# Mutating an antibody Fv against the LexA repressor

The target is the LexA repressor of Caldicellulosiruptor saccharolyticus: MKKQLTKKQEEILEFIKKRIKEKGYPPAVREICEATGLKSTSTVHGHLTRLEKKGYIRRDPSKPRAIEIVDDDFYVHRNVIRLPLVGKVTAGEPILAVENIEDTITLPYDLVGTEDAFLLRVKGDSMIDAGIFDNDIIIVKRQNVAENGDIVVALIDDEATVKRFFKESDHIRLQPENKAMEPIIVKDVKILGKVIGLIRRM

The starting Fv, numbered sequentially along each chain, is: VH: DVQLQESGPSLVKPSQTLSLTCSVTGDISDFFEWSWIRKFPGNRLEYMGFVDEEGNTYYNPSLKSRISITRDTSKNQYYLDLNSVTTEDTATYYCANMILDYWGQGTLVTVSA VL: DIVLTQSPATLSVTPGNSVSLSCRASQSVRDLLHWYQQKSHESPRLLIKYASQLESGIPSRFSGSGSGTDFTLSINSVETEDFGMYFCQQGRYDPDTFGGGTKLEIK

Predicted starting complex, target first:
């Protein structure tokens, strides 16, 4: 019932899908020629037009490289997720309590990978050697455990801090990624989550 | 700049084969696929099928045992054959390009004893 | 086959007034819905493609809207040259199918 593709059209569509998944943008027409063995860009344009007519792609002539896959299954994991931006961490309260949330930001689900996450604005420079700068927004997966080498958000003296976590023989070392700063050594610590990404406005 | 023109008989007897030609002139280098569409008395349009520059075809299932669409690449001509016609096949027949923005003028074919 | 139902069958309008023509699909065709005009003794002429994209050379008084199953062709300030038949066509499913048409005539 859906319009059928020829073998060549399937090859072209799969190549476009593969390129978008690998590089985040569609291939040029010449790259399609090379990948599919077609001899001319005119023939590729004909196939692209038929793919568009059949509803498998869309092109926007006002935008360069504007081939878009029209397939709900191709983009199904591109759903969005709304994550709270936490402003204050208060001891004894749930991290996601309404009074702690200063904003909500919508992100692609693929960027986050989990519903159980929150965002936190970085203050200071304790992680500059890990590429995390003042005013970055970090994506934090909610969890109360960590593995050696994880970058975590932890509560120290009722304040959130971002450090690299190491469990050593008789203590926990929270390591700043900044040569000018000393590690924090504690016997126990409350982990609020693991940093899994960051957002930086330039 | 591109023109399509249908030609063929205007009268065909029941049980015979209806044969039409679409002749295309102008710059068709960007054209890929050629379609046949018919319009019955009473303004009902039916998409019949296509042939493309690679020789692939599609036929409407309602016609699949009776329809053949072919091409002569040296003449820029495209052919419709519809076998075993009945009076129900009386219609105006059009050829058109892939995106149906270029149409021939249409040719009325009457199927009558 | 996808059935496209056009309404009304006939629409009488005084030039200068605006009209809307309806096309309803028996199942979703997303935006793969196209509109054609056919005047007496002429071939169909593509007006709108992909529900809302105006074809090159078509006056801006024509516009299309809708997605899924319900589609509308709008003509702002109808001109005498606009009278004739209007057809919708879906391209999502084989075979392509057309609506039964709306005749736009002078009141």
């Amino acid at each position: 019932m859906k319009k059928q593709l020829t073998k060549k059209q399937e090859e072209i569509l799969e190549f476009i899908k593969k390129r978008i998944k690998e590089k985040g943008y569609p291939p040029a027409v010449r790259e399609i020629c090379e990948a599919t063995g077609l001899k001319s860009t005119s023939t590729v344009h004909g196939h692209l037009t038929r793919l568009e007519k059949k509803g498998y792609i869309r092109r926007d002539p006002s935008k360069p490289r504007a081939i878009e896959i029209v397939d709900d299954d191709f983009y199904v994991h591109r759903n969005v997720i709304r994550l709270p931006l936490v402003g204050k961490v208060t001891a004894g309260e749930p991290i996601l309590a309404v009074e702690n949330i200063e904003d909500t930001i919508t992100l692609p689900y693929d960027l986050v990978g989990t519903e159980d996450a929150f965002l936190l604005r970085v203050k200071g420079d304790s992680m500059i050697d890990a590429g995390i700068f003042d005013n970055d927004i970090i994506i934090v997966k909610r969890q109360n455990v960590a593995e050696n080498g994880d970058i975590v958000v932890a509560l120290i003296d009722d304040e959130a801090t971002v450090k690299r976590f190491f469990k050593e023989s008789d203590h926990i070392r929270l390591q700043p990624e900044n040569k000018a700063m000393e590690p924090i050594i504690v016997k126990d610590v409350k982990i609020l989550g693991k940093v899994i990404g960051l957002i930086r406005r330039m | 700049d591109v023109q399509l023109q249908e030609s063929g008989p205007s009268l065909v007897k029941p049980s015979q084969t209806l044969s039409l030609t679409c002749s295309v002139t102008g710059d068709i280098s960007d054209f890929f696929e050629w379609s046949w569409i018919r319009k019955f008395p009473g303004n009902r349009l039916e998409y019949m099928g296509f042939v493309d520059e690679e020789g692939n075809t599609y036929y409407n299932p309602s016609l699949k045992s009776r329809i053949s669409i072919t091409r002569d690449t040296s003449k820029n001509q495209y052919y419709l054959d519809l076998n075993s016609v009945t009076t129900e096949d009386t219609a105006t027949y059009y050829c058109a390009n892939m995106i149906l923005d270029y149409w021939g003028q249409g040719t009325l074919v009457t199927v009558s004893a | 086959d996808i059935v496209l139902t056009q309404s009304p069958a006939t629409l009488s309008v005084t030039p200068g007034n605006s009209v809307s023509l309806s096309c309803r699909a028996s199942q979703s065709v997303r935006d793969l819905l196209h509109w054609y005009q056919q005047k007496s003794h002429e071939s169909p002429r593509l007006l709108i493609k992909y529900a809302s994209q105006l074809e090159s050379g078509i006056p801006s008084r024509f516009s299309g809207s809708g997605s899924g199953t319900d589609f509308t062709l709008s003509i702002n300030s109808v001109e005498t040259e606009d009278f004739g038949m209007y057809f919708c066509q879906q391209g999502r499913y084989d075979p392509d199918t057309f609506g039964g048409g709306t005749k736009l005539e002078i009141k």

All structures and binding outcomes here are computed predictions, not measurements.

## Trial 1: heavy-chain S29Y

Ser29 in CDR-H1 hydrogen-bonds through its backbone to the target's Ser42. What happens when it becomes tyrosine?

The variant scores level with the starting design, which remains the baseline. Tyr29 finds no lasting partner, suggesting that the bond to Ser42 is dispensable.

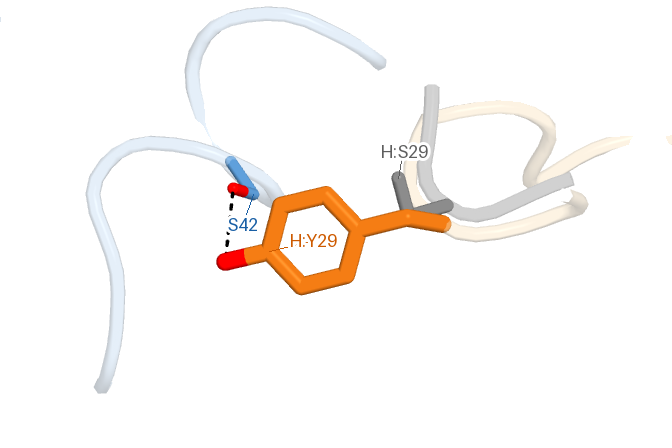
Heavy-chain S29Y beside target Ser42, with the old side chain in gray, the new one in orange and target residues in blue. Only one of the repeated predictions is pictured each time, with dashes for its possible hydrogen bonds; a bond that most other predictions lack is treated as absent in the text.

## Trial 2: heavy-chain M98D, light-chain R30W

Met98 in CDR-H3 lies against the target's Thr49 and Arg50, while Arg30 in CDR-L1 only grazes its Gly55 and Val70. How do aspartate and tryptophan fare?

The pair scores above the baseline and replaces it. Asp98 forms a salt bridge with Arg50, although heavy-chain Glu33 loses its own, and Trp30 covers the target's Val70, Asp71 and Tyr75. Charge pairing and a broader nonpolar contact could each contribute.

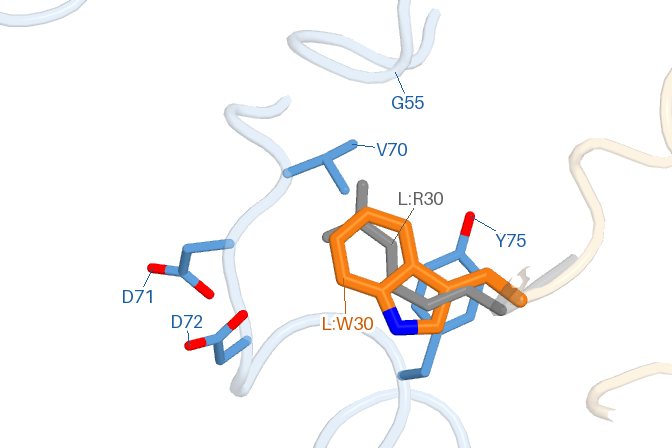
Light-chain R30W with target Gly55, Val70, Asp71, Asp72 and Tyr75.

## Trial 3: heavy-chain E33T/E53Q

Glu33 in CDR-H1 now touches the target's Thr6 and forms a salt bridge with its Lys54. Glu53 in CDR-H2 brushes target His47. What does neutralizing both do?

The result scores below the baseline and is set aside. The complex cannot be placed reliably, so the new contacts are unknown. Losing the salt bridge is a plausible but unproven cause.

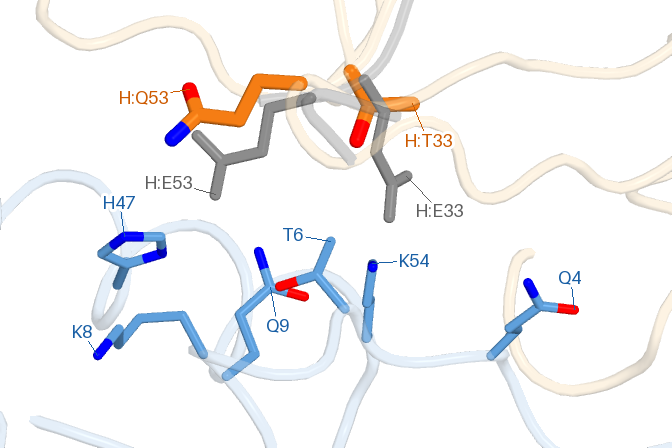
Heavy-chain E33T/E53Q overlaid on the earlier pose, with target Thr6, His47, Lys54 and nearby residues.

## Trial 4: heavy-chain I99R, light-chain H34D/R92T

Ile99 in CDR-H3 rests on the target's Arg50 and Lys53, with a backbone hydrogen bond to the latter. His34 in CDR-L1 also meets Lys53, and Arg92 in CDR-L3 skims the target's N-terminus and Asp72. How does rearranging the charges turn out?

It scores far below the baseline and is dropped, with no trustworthy binding geometry. Arg99 may be repelled by its basic target neighbors, but any of the mutations could be responsible.

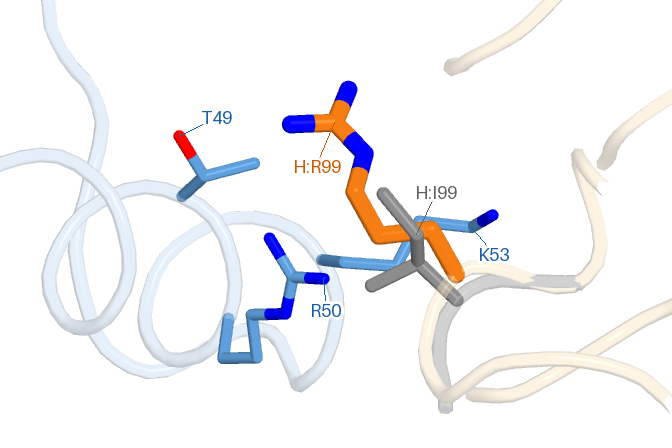
Heavy-chain I99R overlaid on the earlier pose, with target Thr49, Arg50 and Lys53.

## Trial 5: heavy-chain N56R

Asn56 in CDR-H2 has no persistent contact with the target in the baseline. What does arginine do here?

This mutation scores far above the baseline and is carried forward. Arg56 lies along the target's Lys7 and forms a salt bridge with its Glu10. A long, positive side chain apparently reaches a surface that asparagine leaves unused.

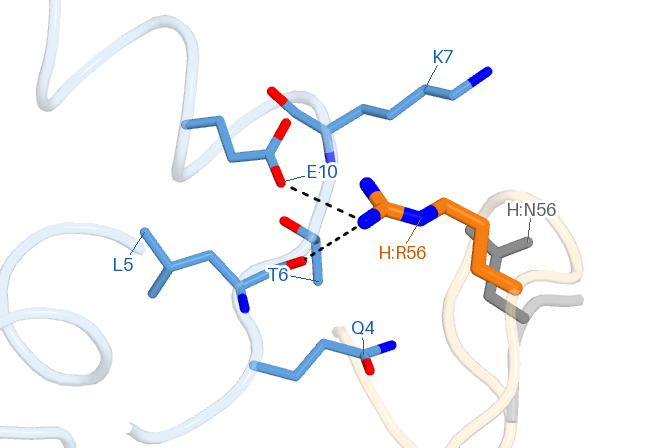
Heavy-chain N56R with target Gln4, Leu5, Thr6, Lys7 and Glu10.

## Trial 6: heavy-chain Y58L

Tyr58 in CDR-H2 makes only glancing contact with the target's Gln4. How does leucine compare?

Leucine scores above the baseline and is kept. It settles against Gln4, and heavy-chain Glu54 gains a hydrogen bond to the backbone of target Lys7. The smaller side chain may let the loop sit closer.

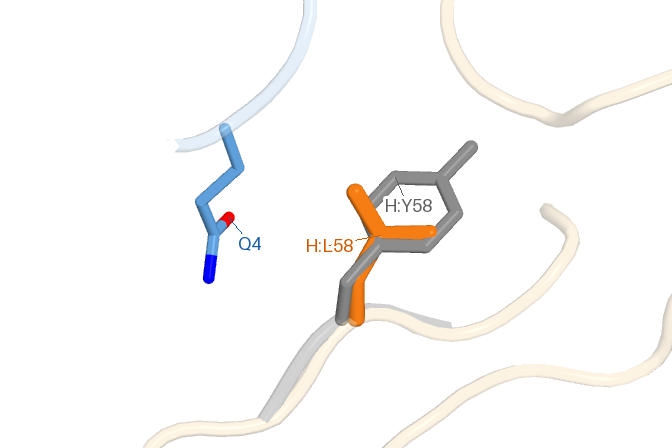
Heavy-chain Y58L beside target Gln4.

## Trial 7: heavy-chain D98N

Asp98 sits against the target's Arg50 in a salt bridge. What follows from swapping its carboxylate for an amide?

The variant scores far below the baseline, so aspartate stays. Asn98 hardly reaches Arg50, and contacts gained elsewhere do not compensate. Since the two side chains are nearly the same size, the negative charge is probably what matters.

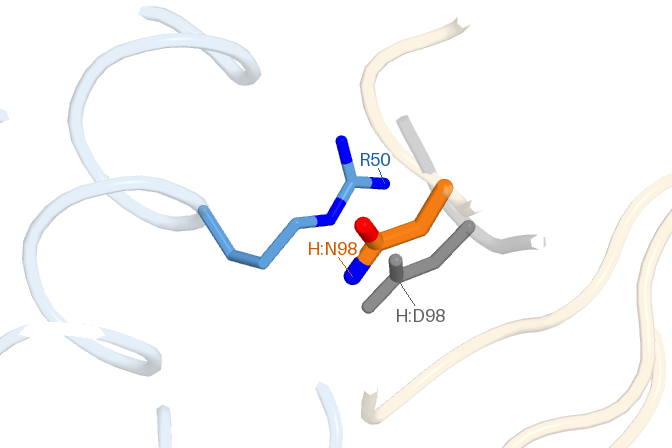
Heavy-chain D98N beside target Arg50.

## Trial 8: light-chain L32V/Y50F/R92K

Leu32 in CDR-L1 lightly touches the target from Glu52 to Gly55, Tyr50 in CDR-L2 leans on target Lys53, and Arg92 skims the target's N-terminus. What do three conservative swaps do?

Together they score far below the baseline and are discarded. Val32 and Lys92 remain marginal, while Phe50 meets both Glu52 and Lys53. These contacts do not explain the drop.

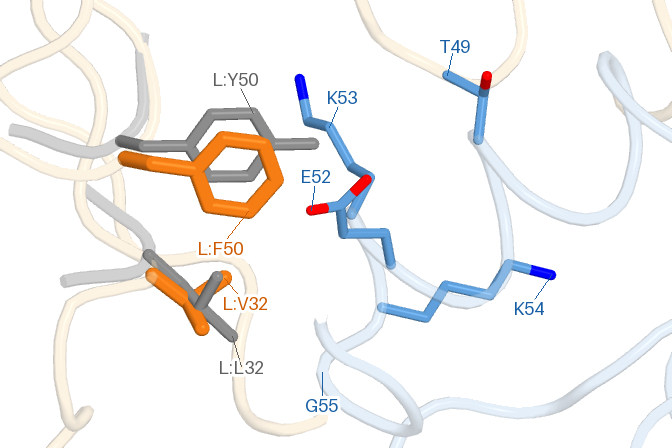
Light-chain L32V/Y50F with target Thr49, Glu52, Lys53, Lys54 and Gly55.

## Trial 9: heavy-chain F31Y/E54D/I99L

Phe31 in CDR-H1 grazes the target's Arg50. Glu54 touches target Lys7 and hydrogen-bonds to its backbone, and Ile99 still meets Arg50 and Lys53. How does this set of close substitutions fare?

It scores above the baseline, and all three are retained. Tyr31 stays peripheral and Asp54 keeps its predecessor's contacts. Leu99 adds target Thr49 but loses the backbone bond to Lys53, while heavy-chain Asp30 gains hydrogen bonds to target Ser42 and Thr43. A closer overall fit seems likely, though no single mutation can be credited.

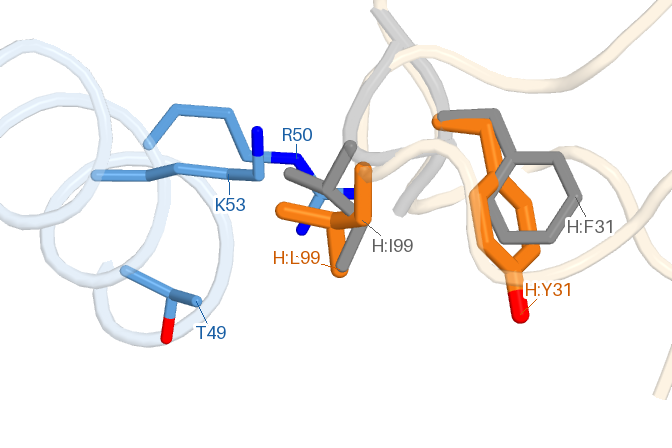
Heavy-chain F31Y/I99L with target Thr49, Arg50 and Lys53.

## Trial 10: heavy-chain D54L

Asp54 in CDR-H2 contacts the target's Lys7 and hydrogen-bonds to its backbone. What happens with a nonpolar residue of similar size?

Leucine scores far below the baseline and is not kept. It still touches Lys7 but cannot accept the hydrogen bond, and heavy-chain Arg56 loses its contact with Lys7 too. Filling the space appears insufficient here.

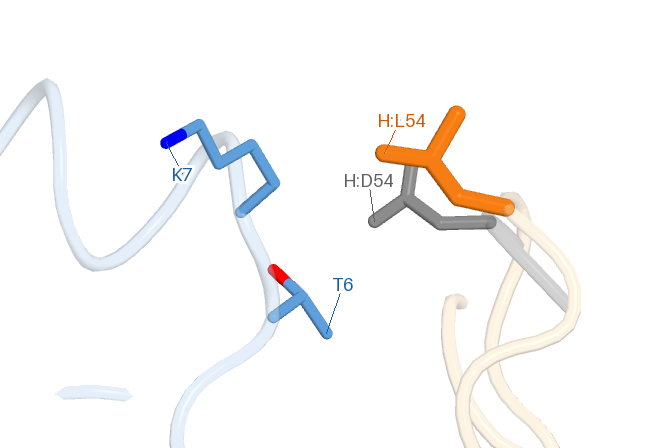
Heavy-chain D54L with target Thr6 and Lys7.

## Trial 11: heavy-chain R56K

Arg56 now hydrogen-bonds to the backbone of target Leu5, besides meeting Lys7 and pairing with Glu10. How does lysine compare?

The two score about the same, and the baseline keeps arginine. Lys56 preserves only the bond to Leu5. The Glu10 salt bridge therefore seems optional, with the backbone bond or the positive charge itself counting for more.

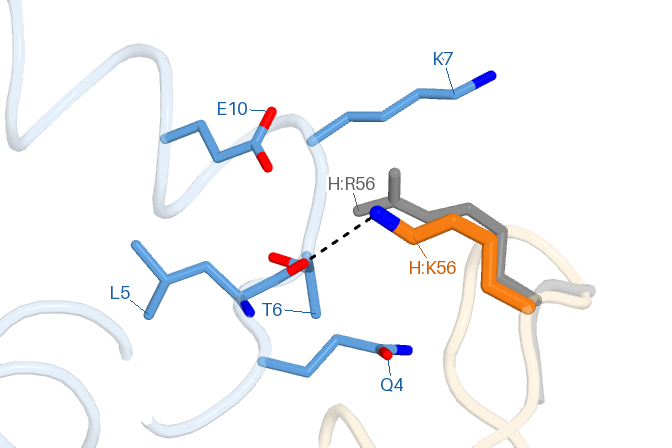
Heavy-chain R56K with target Gln4, Leu5, Thr6, Lys7 and Glu10.

## Trial 12: heavy-chain R56Y

The same Arg56 spans the target's Leu5, Lys7 and Glu10. What does tyrosine make of this site?

It scores far below the baseline and is dropped. Tyr56 merely brushes target Gln4, and several other heavy-chain contacts disappear. The rigid, neutral ring probably cannot reach the Leu5 backbone as flexible arginine and lysine do.

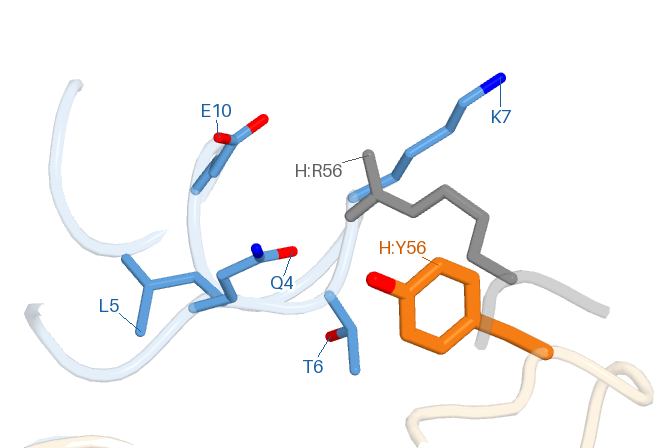
Heavy-chain R56Y with target Gln4, Leu5, Thr6, Lys7 and Glu10.

## Trial 13: light-chain D94Y

Asp94 in CDR-L3 forms a salt bridge with the target's Lys3, a hydrogen bond to the Gln4 backbone and a backbone-to-backbone bond with Met1. What changes with tyrosine?

The design scores far below the baseline, which stands. Tyr94 keeps the Met1 bond and lies against Met1 and Lys3, but both polar side-chain interactions vanish. Aromatic contact seems a poor substitute for the carboxylate.

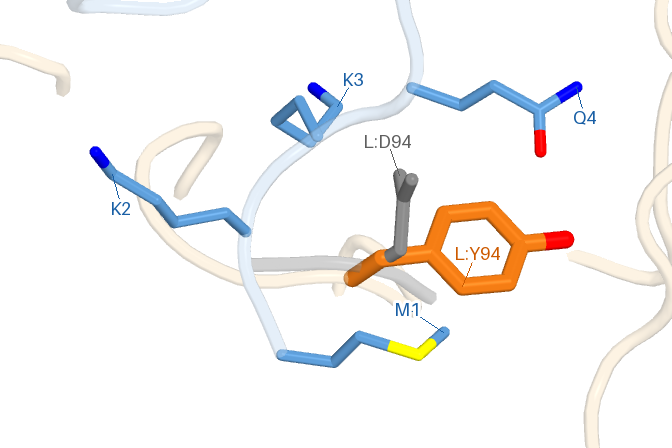
Light-chain D94Y with target Met1, Lys2, Lys3 and Gln4.

## Trial 14: heavy-chain D54Q, light-chain G91Q

Asp54 bonds to the backbone of target Lys7, while Gly91 in CDR-L3 is only loosely in touch with target Lys3, Lys53 and Lys54. How does glutamine fare at both?

The combination scores far below the baseline and is set aside. Gln91 gains a hydrogen bond to Lys53, but Gln54 loses the one to Lys7. That loss echoes D54L and may be the cause, although Gln91 could also contribute.

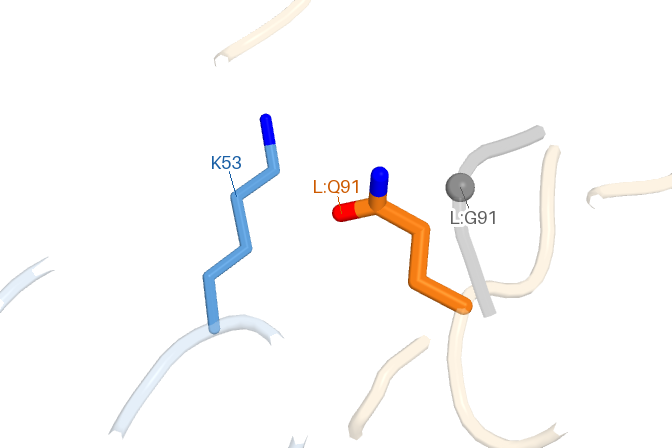
Light-chain G91Q beside target Lys53.

## Trial 15: light-chain Y93K

Tyr93 in CDR-L3 rests against the target's Met1. What is the effect of lysine?

The variant scores on a par with the baseline, which keeps tyrosine. Lys93 also lies against Met1, so its hydrocarbon stem can apparently stand in for the ring.

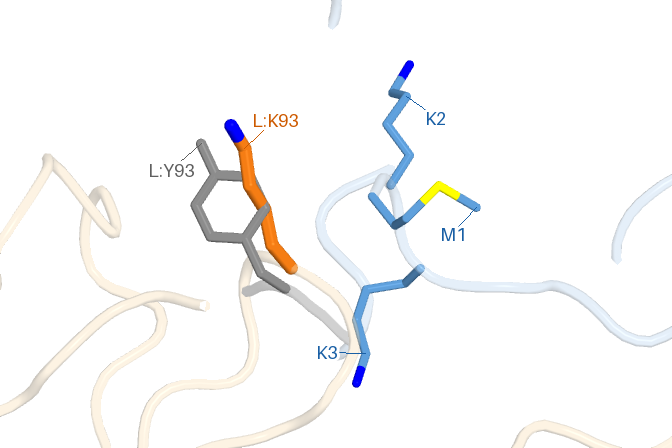
Light-chain Y93K with target Met1, Lys2 and Lys3.

## Trial 16: light-chain D94R

Asp94 engages the target's Met1, Lys3 and Gln4. What does reversing its charge do?

Arginine scores far below the baseline and is discarded. No dependable pose emerges. Repulsion from Lys3 is plausible, and the earlier tyrosine result suggests that losing the carboxylate is costly in itself.

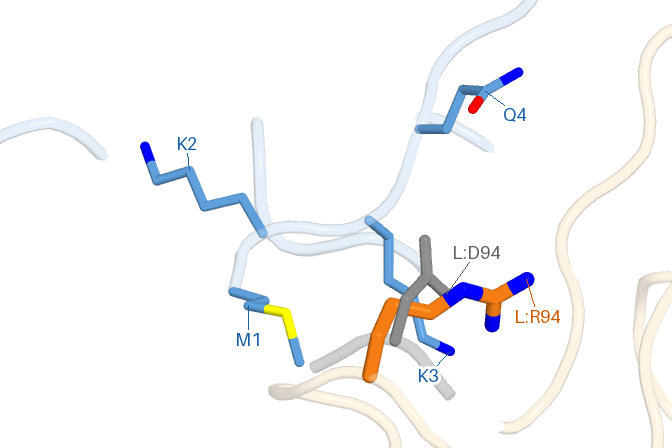
Light-chain D94R with target Met1, Lys2, Lys3 and Gln4.

## Trial 17: heavy-chain D54L/L58F, light-chain W30F

Asp54 bonds to the target's Lys7 backbone, Leu58 meets its Gln4, and Trp30 covers its Gly55 and Val70. How do these three hydrophobic replacements fare?

They score far below the baseline and are not adopted. The predicted pose is too uncertain to read. D54L alone already causes a large drop, so little can be learned about either phenylalanine.

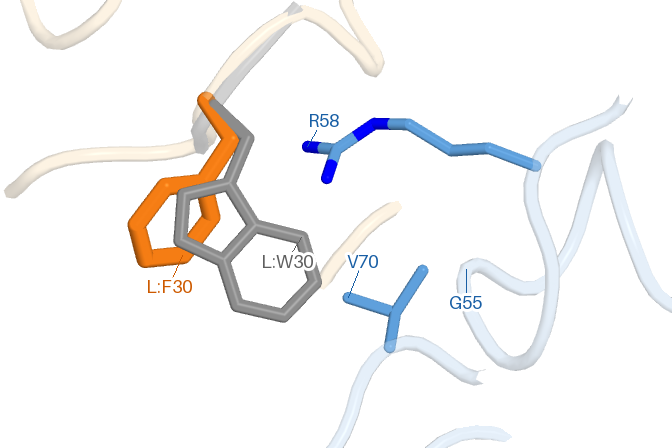
Light-chain W30F overlaid on the earlier pose, with target Gly55, Arg58 and Val70.

## The final design and the target's preferences

The best design is the one from trial 9, carrying heavy-chain F31Y/E54D/N56R/Y58L/M98D/I99L and light-chain R30W. It scores far above the start, and its interface is predicted with confidence.

Its sequence is: VH: DVQLQESGPSLVKPSQTLSLTCSVTGDISDYFEWSWIRKFPGNRLEYMGFVDEDGRTLYNPSLKSRISITRDTSKNQYYLDLNSVTTEDTATYYCANDLLDYWGQGTLVTVSA VL: DIVLTQSPATLSVTPGNSVSLSCRASQSVWDLLHWYQQKSHESPRLLIKYASQLESGIPSRFSGSGSGTDFTLSINSVETEDFGMYFCQQGRYDPDTFGGGTKLEIK

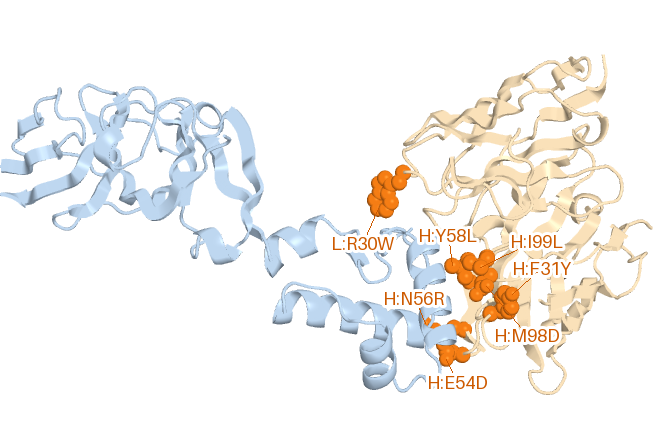
The final complex, with the target in pale blue, the binder in pale orange and side chains that differ from the start as orange spheres.

The predictions favor acidic side chains at specific sites on this largely basic surface: heavy-chain Asp98 against target Arg50, light-chain Asp94 against target Lys3, and aspartate or glutamate at heavy-chain 54 to bond with the target's Lys7 backbone. Heavy-chain Glu33 and light-chain Asp96 also form salt bridges, though neither is tested alone. Heavy-chain 56 instead favors arginine or lysine, both of which reach the target's Leu5 backbone.

Around these polar anchors, the predictions prefer leucine to tyrosine at heavy-chain 58, beside target Gln4. Heavy-chain Leu99 and light-chain Trp30 supply nonpolar contact, but their benefit is seen only alongside other mutations. Heavy-chain 29 and light-chain 93 each tolerate a very different side chain.

For predicted binding, the changes to avoid are neutralizing heavy-chain Asp54 or Asp98, neutralizing or reversing light-chain Asp94, and putting tyrosine at heavy-chain 56. At these positions, bulk does not appear to replace a well-placed charge or hydrogen bond.